# Nanobody variants against a Tilletia Xaa-Pro dipeptidyl-peptidase-like protein

The target is an Xaa-Pro dipeptidyl-peptidase-like domain-containing protein from Tilletia.

Target sequence: MEESVFVPVSDSVQLEARIYNPSTSLAGSPAPRGLAIVAHPYGSLGGCFDDHVVCALAEALLVKRQFQVVTFNSRGVGQSTGRASWTGASESEDYQHVLEWSMRNFEAQHASVRGASIVLCGYSAGSLYCSTSKAKVSGSPRTWSTRPPLYVLVSYPQGVLWALSFFQSARYNKALNNLLVEGQADVLLVYGTKDDFTSQKTYESWTGPLQSSQLSVEAVKDADHFWRTRASLKKLVDCVEGWVGRHIQE

Starting nanobody, numbered sequentially along the chain: EVQLVESGGGLVQPGRSLTLSCAASGFTNDIALATWYRQAPGKQRELVAWIVKSIFRYADSVKGRFTISRDNAKNSIYLQMNSLRPEDTALYYCAAWDADYPDPLEEELYWGQGTQVTVSS

Structure prediction before any mutation:
Amino acid sequence: MEESVFVPVSDSVQLEARIYNPSTSLAGSPAPRGLAIVAHPYGSLGGCFDDHVVCALAEALLVKRQFQVVTFNSRGVGQSTGRASWTGASESEDYQHVLEWSMRNFEAQHASVRGASIVLCGYSAGSLYCSTSKAKVSGSPRTWSTRPPLYVLVSYPQGVLWALSFFQSARYNKALNNLLVEGQADVLLVYGTKDDFTSQKTYESWTGPLQSSQLSVEAVKDADHFWRTRASLKKLVDCVEGWVGRHIQE
Amino acid sequence: EVQLVESGGGLVQPGRSLTLSCAASGFTNDIALATWYRQAPGKQRELVAWIVKSIFRYADSVKGRFTISRDNAKNSIYLQMNSLRPEDTALYYCAAWDADYPDPLEEELYWGQGTQVTVSS
């Protein structure tokens, strides 16, 4: 089931969002096993919550993992208000606010749920913004899993990060390093070997020094930045869905 | 040795169009990020648009009226300005970075000398 809402992220900015709820068609409707937030890429790349990668990831988490999934349009995209920033600072803050709002909404709707997992997901520019956000449990600690939040960074645009952040790469580099501190998060980084924004060589040399038991790096052969073929999109979805499943099943 | 040369400015009536060009030479890397700035008399320089590969953004004041583009074969950056208004009157600069790495301390920023755009009746 899909629900359309507007999420206030400041006094003057509201973001258009969709909430996807797990099916309730069976007797004893299953409670959601978790909450996932999925951020889209830049609008000039066709980015909005209707993006085919965003939709495919949302569908997989909804259907295969029984997650409540929230997707949203960045400021200035679709019916969202506000103005895009040059550095991504506002968009990073927006992700944090959408996450906090979504967690409160989940807690209110599912007060009896215990041990729900949290997945912060972003595609391309969306992966930058999601990496800066933290799932802070404050109101209903028993609702959420005691395991670290899961971060899914798809096509993290390392090769053009300096341009996309308008020379504030350090913000995003620091945010990613902070996630890899023991006990803070489990992180999946997935990219295509034919990505033309970040080459395979660049991904390999960048991720090599990041080695951590909390980091999984998956290179999908012959996929590009846009996951244009059905085969590459399926590999991406299977990779993400499978990884999430392994980390919520013990 | 690295140069950016703007051209295409001039005096035009409101509602008309201009195309600014920025010819780049002497760069050792592909131009990864290119920008247009403008500075009106008595005001601070403001960012108008930027482009990196196929990603572009615009200042809100020009969105829908201006289009940034790039021709890699000619090593040139363009700004198509439509529906010009008197408040678009400014000295327009292109700027570009000769860099393809993430270390901002080693980035070299290059500027053109500017081309004047005057919009008046």

All structures and binding effects are computed rather than measured, and may be mistaken.

## 1. Ser54→Leu and Tyr58→Trp

The nanobody's CDR2 replacements Ser54→Leu and Tyr58→Trp together lower predicted affinity. Both add bulk, but neither this mutant nor the starting design can be placed reliably on the target, so contacts offer no explanation. The starting design remains the parent sequence.

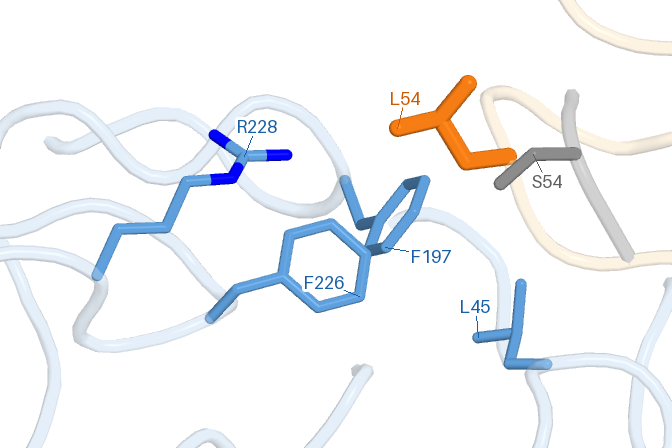
Ser54→Leu, with the old side chain gray, the new one orange, and target Leu45, Phe197, Phe226 and Arg228 blue. Each close-up shows one of several predicted models, with close polar atoms joined by dashes; the discussion ignores those that don't recur across predictions.

## 2. Ala32→Met and Leu33→Asn

With Ala32→Met and Leu33→Asn in CDR1, predicted affinity is lower. One side chain lengthens and the other turns polar, but the binding geometry remains uncertain and their effects cannot be separated.

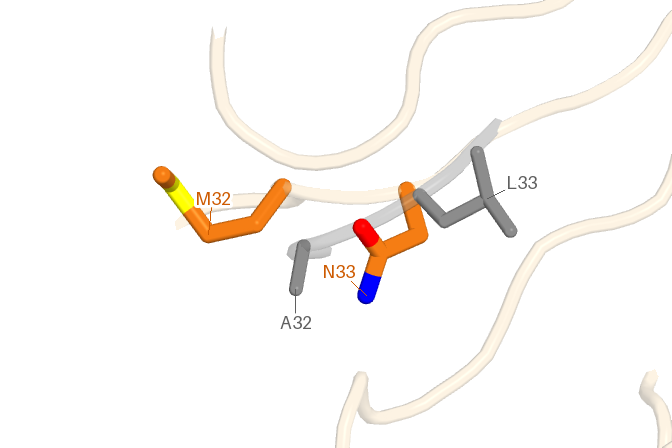
Ala32→Met and Leu33→Asn, with the old binder overlaid on the new pose and no target residue near enough to draw.

## 3. Phe56→Pro

Phe56→Pro in CDR2 also gives lower predicted affinity. Proline restricts the backbone and removes its amide hydrogen, which may disturb the loop, although there is no dependable model of the complex to check this against.

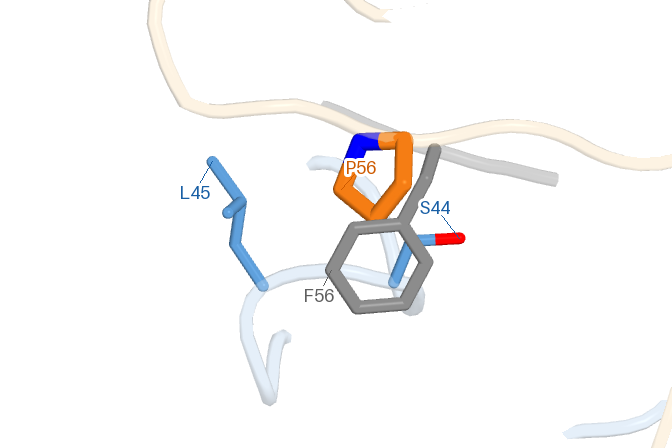
Phe56→Pro beside target Ser44 and Leu45.

## 4. Leu105→Thr

The CDR3 mutant Leu105→Thr has higher predicted affinity and becomes the parent sequence. The nanobody now adopts a credible binding orientation, in which Thr105 only grazes target Phe167. So marginal a contact does not explain the gain; the smaller, polar residue may instead favor a suitable loop shape.

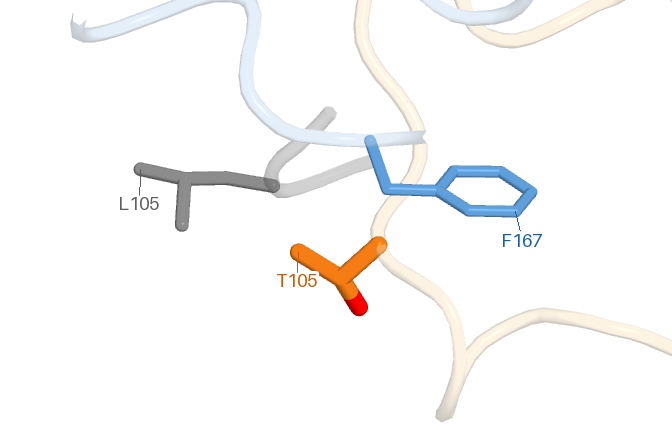
Leu105→Thr near target Phe167, with the old binder overlaid on the new pose.

## 5. Phe56→Gln

Phe56→Gln leaves predicted affinity about the same and is not kept. Phe56 rests against target Ser44 and forms a backbone hydrogen bond to it, whereas glutamine hardly reaches that residue. Binder Arg57 gains contact with target Tyr42, possibly offsetting the loss.

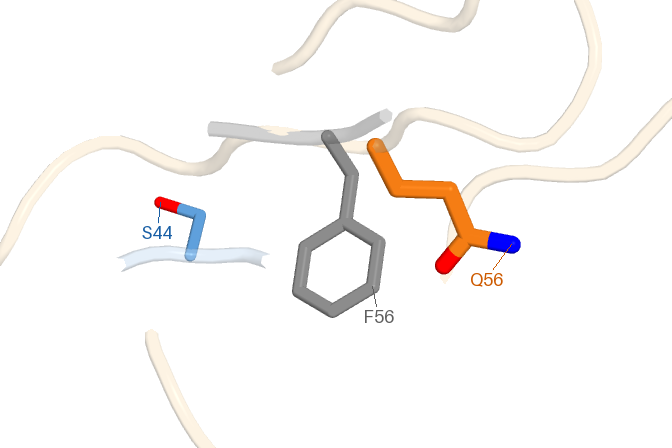
Phe56→Gln beside target Ser44.

## 6. Val52→His and Ser54→Gly

Combining Val52→His and Ser54→Gly in CDR2 yields higher predicted affinity, and both enter the parent sequence. Like valine, His52 lies against target Val160, Trp162 and Ala163. Ser54 brushes target Leu45 and Phe197, while glycine retains only the faint Leu45 contact.

Nearby, binder Leu33 now meets target Ala163 and binder Ile55 meets target Val160, although binder Lys53 loses its hydrogen bond to the backbone of target Asp196. Closer nonpolar packing may outweigh that loss, but this mutant alone cannot credit either replacement.

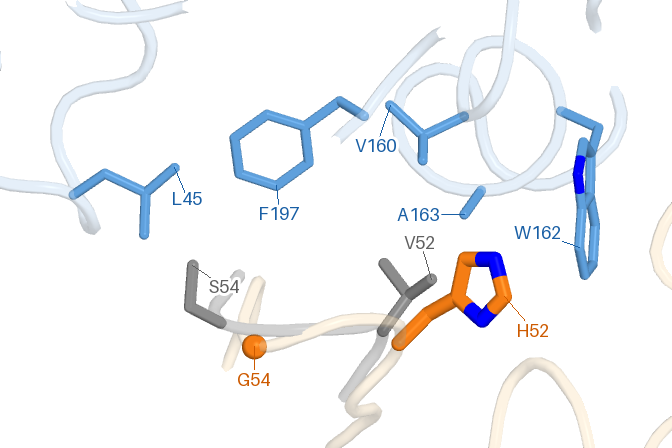
Val52→His and Ser54→Gly with target Leu45, Val160, Trp162, Ala163 and Phe197.

## 7. Arg57→Tyr and Asp103→Arg

When Arg57→Tyr in CDR2 accompanies Asp103→Arg in CDR3, predicted affinity is far lower. In the parent sequence, Arg57 contacts target Tyr42, Ala84 and Trp86 and hydrogen-bonds to the Ala84 backbone, while Asp103 hydrogen-bonds to target Ser169. The mutant has no reliable placement. Losing arginine's flexible reach, reversing the charge at 103, or both could be responsible.

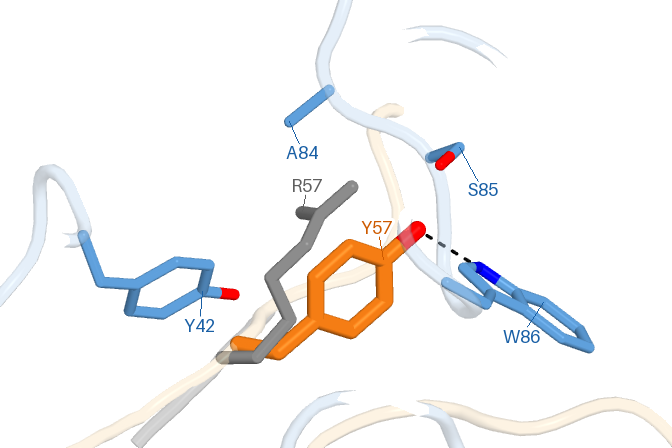
Arg57→Tyr with target Tyr42, Ala84, Ser85 and Trp86.

## 8. His52→Val

The reversion His52→Val, with Gly54 retained, lowers predicted affinity. Of histidine's target partners Val160, Trp162 and Ala163, valine keeps only Ala163. Binder Leu33 and Ile55 also lose their respective contacts with target Ala163 and Val160. This isolates a benefit from histidine, whose larger ring plausibly fills the site and supports neighboring packing.

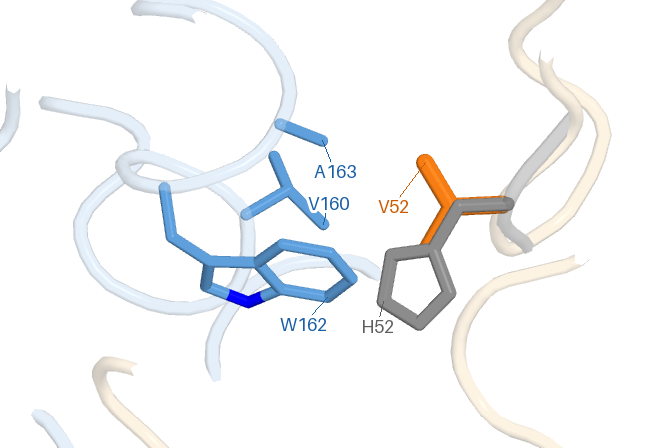
His52→Val with target Val160, Trp162 and Ala163.

## 9. Phe56→Thr

After Phe56→Thr, predicted affinity is essentially unchanged, and the parent sequence keeps phenylalanine. Threonine preserves the backbone hydrogen bond to target Ser44. Together with the glutamine mutant, this suggests that the aromatic ring contributes little.

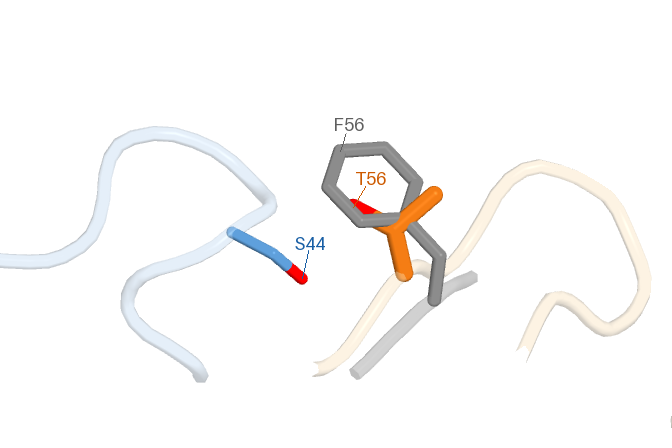
Phe56→Thr beside target Ser44.

## 10. Asp103→Leu

Asp103→Leu alone makes predicted affinity far lower. Leucine's side chain cannot reproduce aspartate's hydrogen bond to target Ser169, and the complex is no longer modelled with confidence. A need for a short, acidic hydrogen-bond acceptor would fit both this mutant and the earlier one containing Arg103.

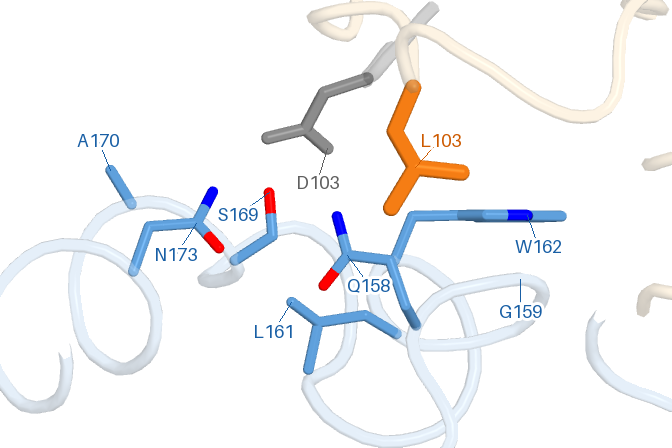
Asp103→Leu amid target residues including Trp162, Ser169, Ala170 and Asn173.

## 11. Trp50→Lys and Leu109→Tyr

The mutant carrying Trp50→Lys in CDR2 and Leu109→Tyr in CDR3 has much lower predicted affinity and no trustworthy binding geometry. In the parent sequence, Trp50 sits among target Trp86, Ala163, Leu164 and Phe166, whereas Leu109 makes no consistent contact. Placing a charge in that hydrophobic patch is the likelier cause, though neither replacement is tested alone.

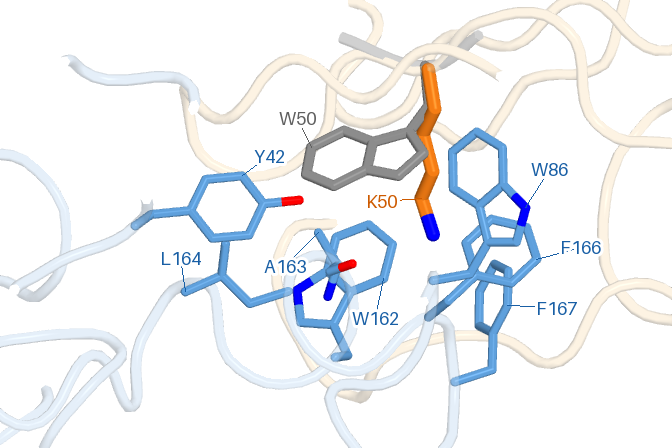
Trp50→Lys overlaid on the earlier design's pose, with target residues including Trp86, Ala163, Leu164 and Phe166.

## 12. Ala99→Asn

Ala99→Asn in CDR3 makes no appreciable difference to predicted affinity and is not carried forward. Neither side chain engages the target steadily. Binder Trp50 gains contact with target Tyr42, without evident benefit.

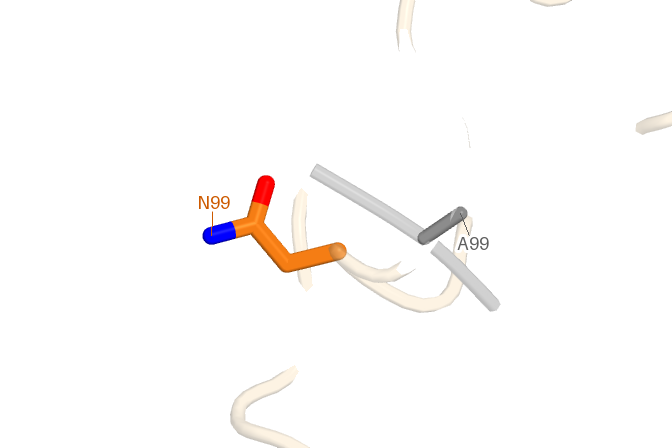
Ala99→Asn, with no target residue close enough to show.

## 13. Trp97→Ala

With Trp97→Ala in CDR3, predicted affinity is higher, and this mutant becomes the parent sequence. Trp97 presses against target Trp162, which alanine only skims, and binder Trp50 gains contact with target Tyr42. That contact also appears with the neutral Ala99→Asn, so it is unlikely to be the whole explanation. Removing the bulky ring may relieve crowding.

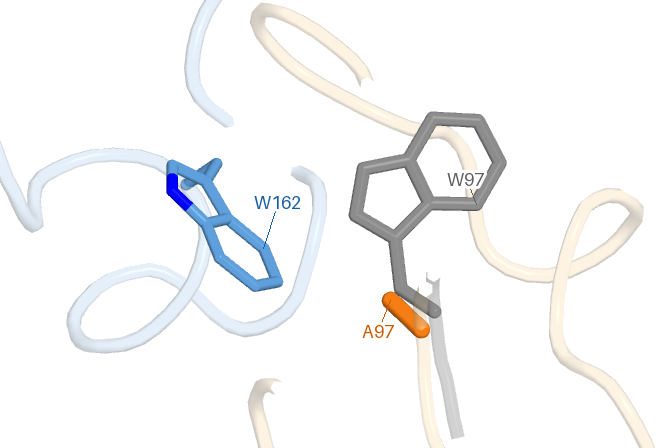
Trp97→Ala beside target Trp162.

## 14. His52→Val and Ala99→Asn

Pairing His52→Val with Ala99→Asn gives far lower predicted affinity. Valine keeps contact with target Val160 and Ala163 but loses Trp162, and position 99 still has no steady partner. A new contact between binder Arg57 and target Ser85 does not compensate. The direction agrees with the earlier valine reversion, although Asn99 may add to the penalty now that position 97 is alanine.

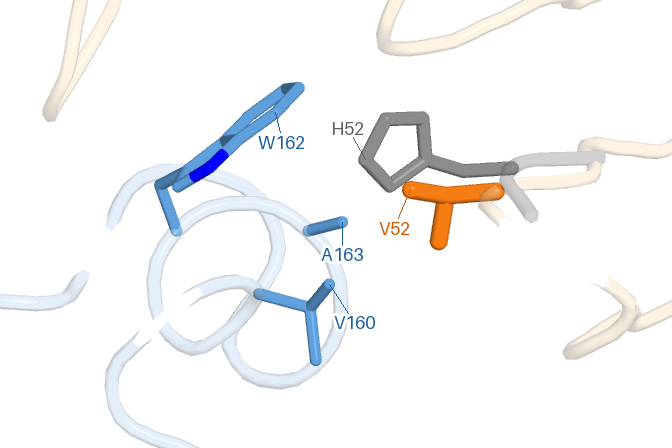
His52→Val alongside target Val160, Trp162 and Ala163.

## 15. Ala32→Leu and Ala99→Asn

For Ala32→Leu with Ala99→Asn, predicted affinity is again much lower. Position 32 touches target Trp162 with either side chain, and position 99 remains unengaged. However, binder Trp50 loses target Leu164, and binder Ala59 loses target Trp86. The larger leucine may displace the nanobody, but a contribution from Asn99 cannot be excluded.

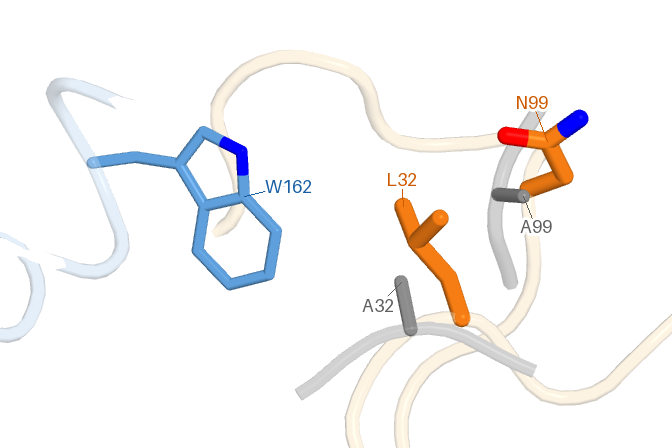
Ala32→Leu and Ala99→Asn with target Trp162.

## Final design and interface preferences

The best design is mutant 13, which carries Val52→His, Ser54→Gly, Trp97→Ala and Leu105→Thr. Its predicted affinity is far higher than the starting design's, and its interface is modelled with moderate confidence.

Final sequence: EVQLVESGGGLVQPGRSLTLSCAASGFTNDIALATWYRQAPGKQRELVAWIHKGIFRYADSVKGRFTISRDNAKNSIYLQMNSLRPEDTALYYCAAADADYPDPTEEELYWGQGTQVTVSS

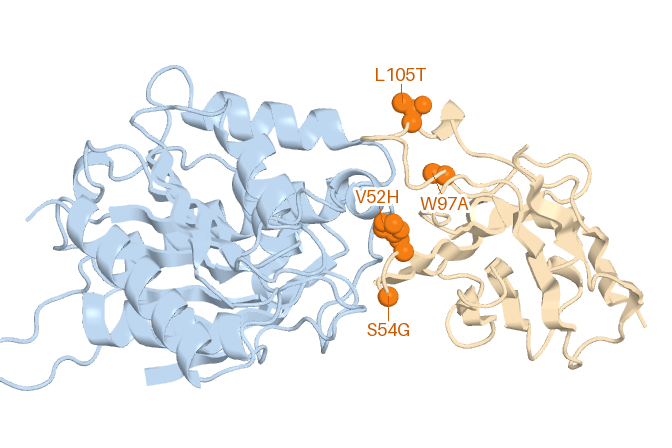
The final complex, with the target pale blue, the binder pale orange, and side chains that differ from the start as orange spheres.

The predictions favor a binder that covers the target's hydrophobic surface around Trp86, Val160, Trp162, Ala163, Leu164 and Phe166. Binder Trp50 and His52 supply rings there, flanked by nonpolar Leu33 and Ile55. Among polar contacts, the best supported is binder Asp103 with target Ser169. In the final model, binder Arg57 also hydrogen-bonds to the backbone of target Ser85, and binder Asp60, never varied, forms a salt bridge with target Arg83.

Elsewhere in the binder, the predictions prefer alanine to tryptophan at 97 and threonine to leucine at 105, while position 56 tolerates glutamine or threonine. They disfavor proline at 56, valine at 52 and the loss of aspartate at 103. On the weaker evidence of paired replacements, they also argue against lysine at 50, tyrosine at 57 and added bulk at 32.